A tryptophan on a loop marks one end of the binding site on this DUF4188 domain-containing protein from Alphaproteobacteria. From there, a hydrophobic patch runs toward a helical stretch bearing arginines. All structures and outcomes here are model predictions, not experimental results.

Target: MQGEVARRVTVNVSAWPDMVMVLLGFRVGALRGLPSFLSIGRGLAAIRRSPPDGLLHSDGGLYAWNHVGIRQYWRDLESLEAFTRSEPHGGWWREFLADRHGNGFWHEAYSARGGMEAIYVDMPEPPGLGAFAPPMAAQGRMLSSRGRLGR

Starting minibinder (73 residues): MKTLEEQLEELAQEYIERFGLDISDLLEELKVARAMAKAGADSEDGRKFARAVFKYLIKEFKKEIEEKKKEEQ

Computed backbone of the complex, before any changes:
């Protein structure tokens, strides 16, 4: 009897030992917040067209119909900070922070200095780290998080 | 009768045909609006929100079209 074995792929992130992952969220709580929300969308499109130095990958999704999440992977904290100080990004953030008209915003930053790893099971287009880091077969000790972190 | 989404799609298509492919920012906004509308389709509040988004985008697209027409003159 033939059966399909799940294809497990991991990735090699050793090229980016200082990587920073930023997770951003924007929640529209009132309709008067729509102009600010759409302005953020235009800013994200601009970043996608002309990626700043150090931006390894950006993707996004919805937490809810009024709540957008954006995930960014940066080579290091310095490249992220250089971008946040640059124009037009500085202007976008100043305007956004000034105009909260019922909108909510959050972000979380994670540093790779403690290690990062990933596993993908039967994913035809792996997201996040899998979108840019070289794939490897997940076998043996690579089948556990501890093994993938080298611990 | 055309829905707000259908009206916006026709406006975007007219914009592409008239002014070429240099509307990538507007196409991204439409893509996000469609995703939000789909995510909220089973909720009265979600549907109300989606209608507001499409109305706002229609207003913005019309404004951009008017600005482009002035630049051609």
């Amino acid at each position: 009897m033939q059966g399909e074995v799940a294809r497990r792929v991991t990735v090699n992130v050793s090229a980016w030992p200082d990587m920073v992952m930023v997770l951003l969220g924007f929640r529209v709580g009132a309709l008067r917040g729509l102009p600010s929300f759409l302005s953020i969308g235009r800013g994200l499109a601009a970043i996608r067209r002309s990626p700043p130095d150090g931006l390894l990958h950006s993707d996004g999704g919805l937490y809810a119909w009024n709540h957008v999440g954006i995930r960014q992977y940066w080579r290091d904290l310095e490249s992220l900070e250089a971008f946040t100080r640059s124009e037009p990004h500085g202007g976008w953030w100043r305007e956004f922070l000034a105009d909260r008209h019922g909108n909510g915003f959050w972000h979380e930053a994670y540093s790779a200095r403690g290690g990062m790893e990933a596993i993908y099971v039967d994913m035809p287009e792996p997201p996040g780290l899998g979108a840019f880091a070289p794939p490897m077969a997940a076998q043996g000790r690579m089948l556990s998080s501890r093994g993938r972190l080298g611990r | 009768m055309k829905t707000l989404e259908e009206q916006l799609e026709e406006l975007a298509q007219e914009y592409i045909e008239r002014f070429g492919l240099d509307i990538s920012d507007l196409l991204e906004e439409l893509k996000v609006a469609r995703a939000m509308a789909k995510a909220g389709a089973d909720s009265e509040d979600g549907r109300k929100f989606a209608r507001a988004v499409f109305k706002y985008l229609i207003k913005e697209f019309k404004k951009e079209i008017e600005e482009k027409k002035k630049e051609e003159q």

At the start, the binder's M36, A39, D45 and F49 surround that tryptophan, target W65. Helix 3 of the binder covers target L31, L34 and L38, while acids on helix 2 pair with target R42, R48 and R49. Each candidate adds binder mutations to the parent, the best design so far. Residues belong to the binder unless marked as the target's.

Problem. What consequence does D25→S + E29→M have for binding?

Solution. Predicted binding becomes stronger. On helix 2, position 25 trades its salt bridge with target R49 for a hydrogen bond to target R42. Position 29 gives up its own bridge to that arginine, which E64 takes over, and the methionine lies across target L38, G41 and R42. Covering this largely nonpolar surface plausibly outweighs the lost charge pairs. The candidate becomes the parent.

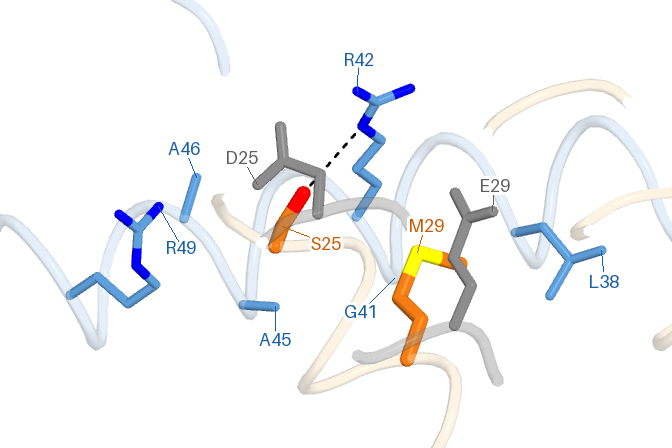
D25→S + E29→M near target L38, R42 and R49, with old side chains gray, new ones orange and target residues blue. Throughout, dashed lines are the polar contacts of just the one model drawn; the text counts only contacts that most of the models share.

Problem. What would you expect S25→T + A52→P to do to binding strength?

Solution. Probably weaken it greatly, as the model finds no reliable complex. S25 hydrogen-bonds to target R42 in the parent, and A52 only grazes target L31 and L34. Threonine keeps the hydroxyl, so a proline disrupting helix 3 is the likelier cause. The parent stays.

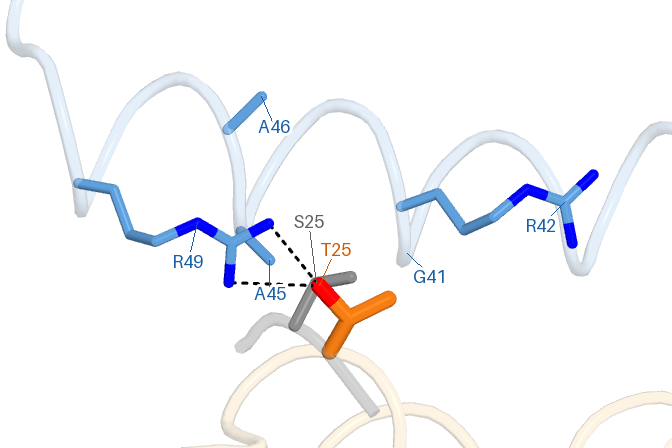
S25→T beside target R42, A45 and A46.

Problem. Relative to the parent, is S25→D + V53→L a tighter or a looser binder?

Solution. Much tighter, by prediction. The restored aspartate forms a salt bridge with target R42, a different partner from its original one. On helix 3, valine touches target L34, whereas the longer leucine reaches target L38, and M29 now meets target F37. Charge pairing and fuller hydrophobic packing may both contribute. Both mutations carry forward.

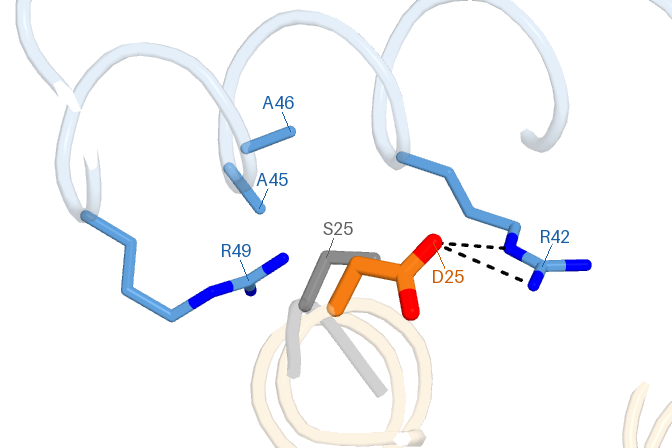
S25→D with target R42, A45, A46 and R49.

Problem. How does M29→Q + K48→F affect binding?

Solution. Computed binding becomes weaker. Glutamine hydrogen-bonds to the backbone of target L38 but loses methionine's contacts with target F37 and G41, and E60 loses a salt bridge to target R42. Phenylalanine on helix 3 touches target L31, just as lysine does. A polar amide probably suits the nonpolar surface under position 29 less well. Neither mutation is kept.

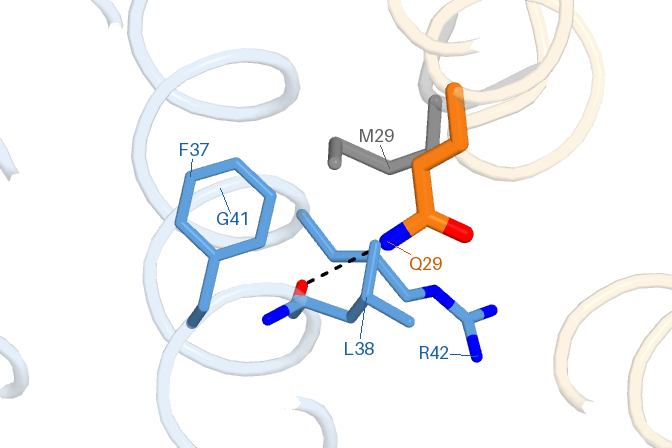
M29→Q against target F37, L38, G41 and R42.

Problem. What, if anything, should S43→D + L53→W do to binding?

Solution. Probably little, as predicted binding is about the same. Loop residue 43 goes from brushing target W65 to hydrogen-bonding with it, and the new tryptophan spreads from target L38 onto target L34 and F37. However, M29 and E60 both lose target R42, so gains and losses may cancel. The parent is retained.

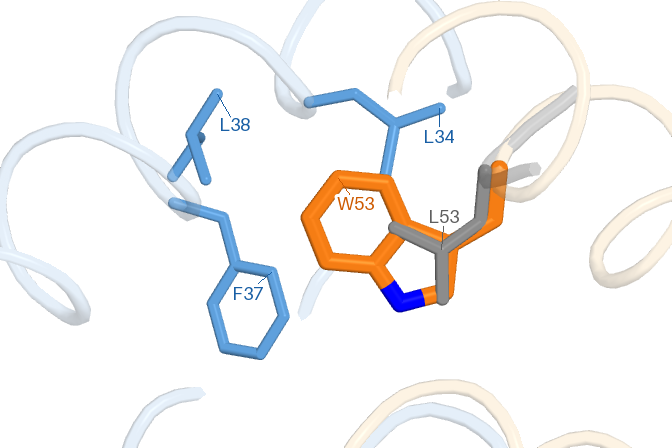
L53→W over target L34, F37 and L38.

Problem. Does M36→Y + E64→W bind more tightly or more loosely than the parent?

Solution. Far more loosely in the model, with no dependable placement. In the parent, M36 on helix 2 nestles among target F37, L62, W65, N66 and V68. A rigid ring may not fit where flexible methionine does, and tryptophan cannot replace the salt bridge from E64 on helix 3 to target R42. Both are dropped.

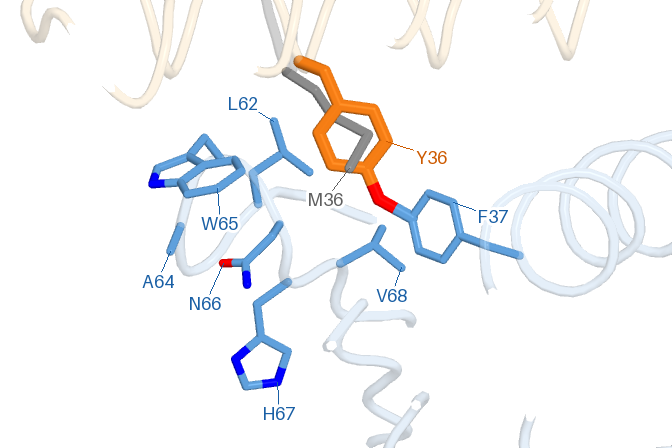
M36→Y among target F37, L62, W65 and V68.

Problem. What happens to binding with A39→R + L53→V?

Solution. Predicted binding becomes much weaker. Arginine at the end of helix 2 keeps alanine's contact with target W65 and adds a hydrogen bond to the backbone of target L62. Valine touches target L34 and L38, but M29 loses target F37 and A52 loses target L31. The shorter side chain may loosen the packing, or arginine may be costly beside nonpolar residues. The parent stands.

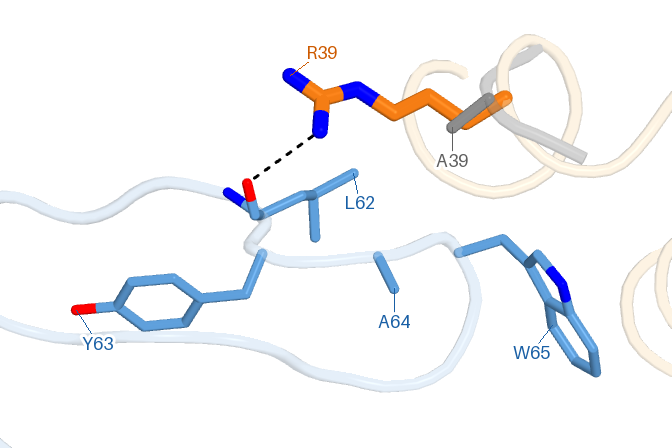
A39→R near target L62 and W65.

Problem. What effect would you expect from I23→P + Y56→E?

Solution. The prediction is stronger binding. I23 has no consistent partner, while proline rests against target R49 and may stiffen its own loop. On helix 3, glutamate keeps tyrosine's contacts with target P35 and L38, and L53 gains target F37. Extra negative charge may suit this arginine-rich site, although E56 forms no salt bridge. This candidate is the new parent.

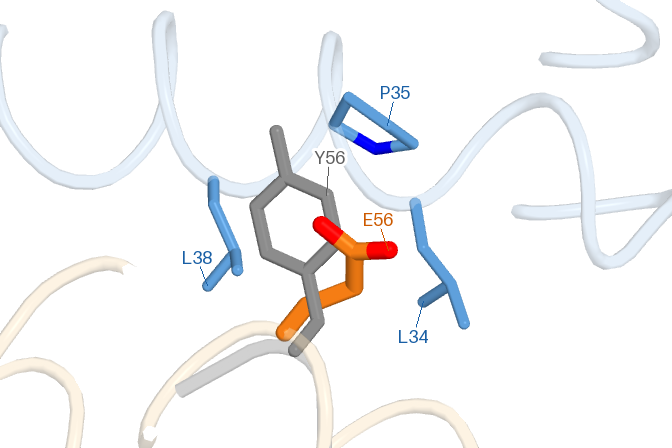
Y56→E beside target L34, P35 and L38.

Problem. Is S43→A + L53→Q tighter or looser than the parent?

Solution. Predicted to be much looser, and the complex cannot be modelled with confidence. S43 only skims target W65, whereas L53 sits against target L34, F37 and L38. Putting an amide into that hydrophobic cluster is the more plausible cause. The candidate is set aside.

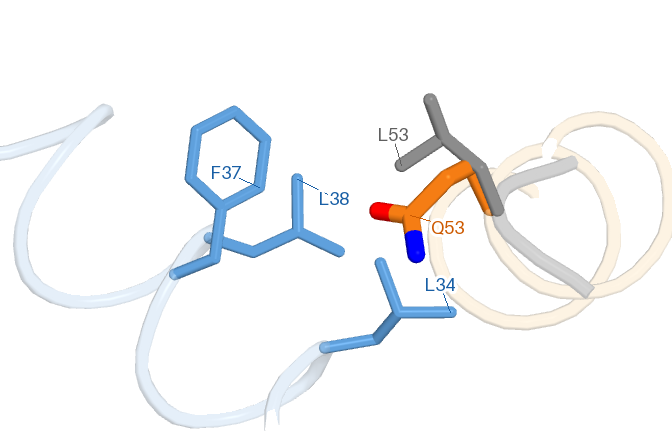
L53→Q, laid onto the parent's pose, with target L34, F37 and L38.

Problem. What consequence does M36→E + G46→I have for binding?

Solution. Modelled binding becomes far weaker, with no trustworthy arrangement. Glutamate would bring a charge into the mostly nonpolar pocket that M36 fills, lined by target F37, L62 and V68. G46 on helix 3 lies just within reach of target W65, where isoleucine may lack room. The parent is unchanged.

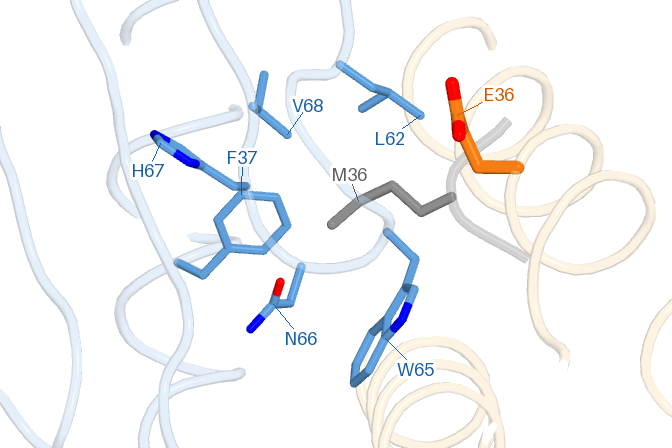
M36→E, laid onto the parent's pose, among target F37, L62, W65 and V68.

Problem. What should D25→Y + M36→T do to binding strength?

Solution. Probably weaken it sharply, according to the model. Tyrosine hydrogen-bonds to target R42 but forfeits the salt bridge. Threonine retains only target W65 from methionine's pocket, and L26, E28 and M29 also lose contacts. Helix 2 appears to lose its hold at both ends. Neither mutation carries forward.

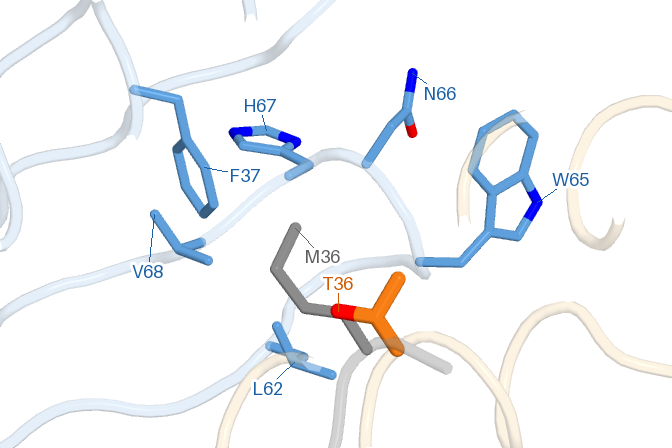
M36→T with target F37, L62, W65 and V68.

Problem. Compared with the parent, is G40→V + K48→M tighter or looser?

Solution. Much looser by computation, with no credible binding position. G40 lightly touches target W65, and K48 lightly touches target L31, so the old contacts explain little. Valine may crowd the tryptophan or resist a backbone shape that glycine allows at the end of helix 2. The parent remains.

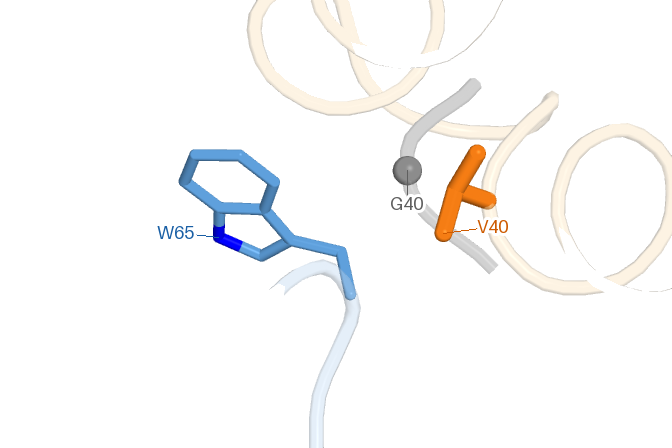
G40→V next to target W65.

Problem. How does binding respond to G46→V + F49→I?

Solution. Predicted binding becomes much weaker, and the model cannot settle on a complex. In the parent, the ring of F49 on helix 3 spans target V28, L34, W65 and N66. Isoleucine probably covers less of that surface, while valine adds bulk where glycine adjoins target W65. Both are discarded.

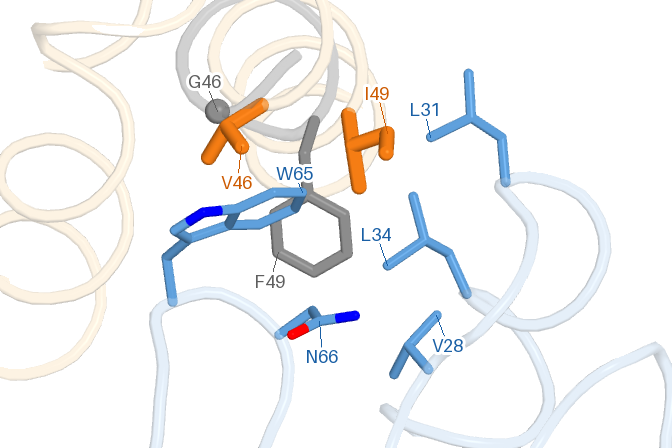
G46→V + F49→I, laid onto the parent's pose, with target V28, L34, W65 and N66.

Problem. What would you expect of E28→Q + E56→P?

Solution. A large drop in predicted binding, with the placement left uncertain. E28 on helix 2 leans on target A45, which glutamine could also do. Proline at 56 removes a backbone hydrogen bond within helix 3, probably distorting it where it meets target P35 and L38. The loss of negative charge may also matter. The parent is kept.

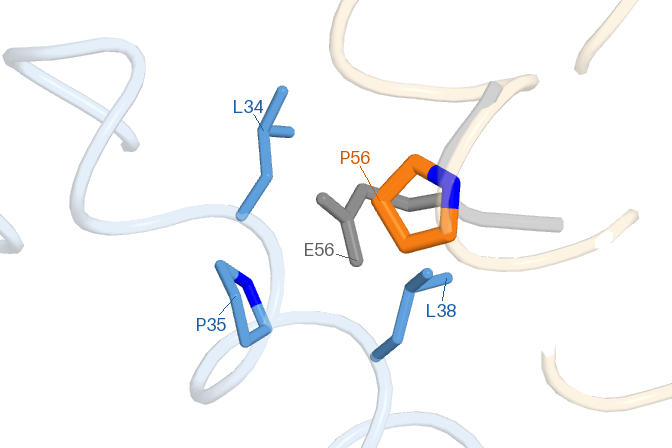
E56→P near target L34, P35 and L38.

Problem. Is F49→M + A52→Y a tighter or a looser binder than the parent?

Solution. Far looser in the prediction. Methionine keeps target L34 and W65 but misses target V28 and N66. Position 52 shifts from target L31 to target L34 and P35, and M36 loses target W65 and N66. A smaller residue at 49 and a larger one at 52 seem to unseat the interface, despite a new salt bridge from D25 to target R49. The candidate is not adopted.

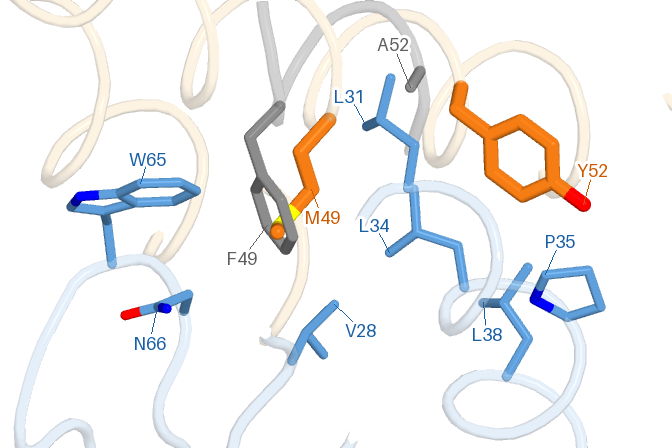
F49→M + A52→Y with target V28, L31, L34, P35 and W65.

Problem. What does F49→V + A52→R do to binding?

Solution. Computed binding becomes much weaker. Valine touches target L31, L34 and W65 but again loses target V28 and N66. Arginine leaves target L31 for target L34, bringing charge to a nonpolar surface, and L53 loses target L38. Either mutation could be responsible, and the parent stays.

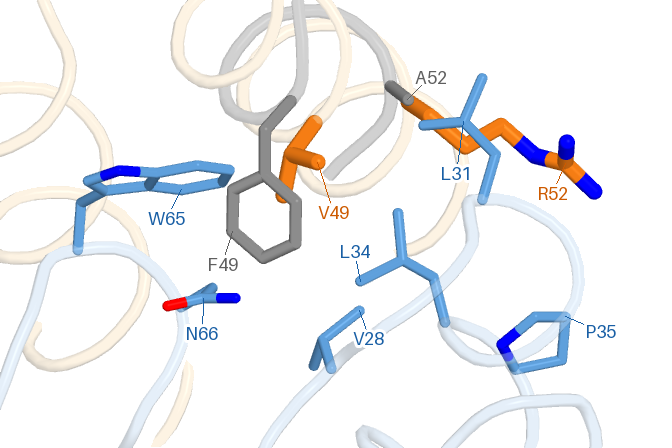
F49→V + A52→R with target V28, L31, L34 and W65.

The best design overall carries I23→P + E29→M + V53→L + Y56→E, with D25 restored. It has a confidently modelled interface and is predicted to bind far better than the start.

Final sequence: MKTLEEQLEELAQEYIERFGLDPSDLLEMLKVARAMAKAGADSEDGRKFARALFKELIKEFKKEIEEKKKEEQ

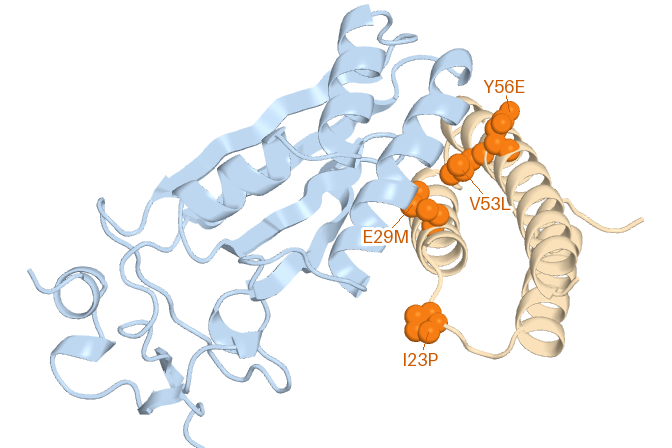
The final complex, with the target pale blue, the binder pale orange and side chains that differ from the start as orange spheres.

Because the mutations come in pairs, the preferences at single positions are inferences. The predictions favor a hydrophobic center: flexible M36 in the pocket by target W65, aromatic F49 reaching target V28 and L34, and M29 and L53 covering target F37 and L38. Tryptophan at 53 appears tolerable too. Around this center they favor small residues at 39, 40, 46 and 52, proline in the loop at 23, glutamate at 56, and acids at 25, 60 and 64 to pair with target R42. They disfavor polar replacements at 29, 36 and 53, smaller side chains at 49, added bulk at the glycines beside target W65, and proline within helix 3.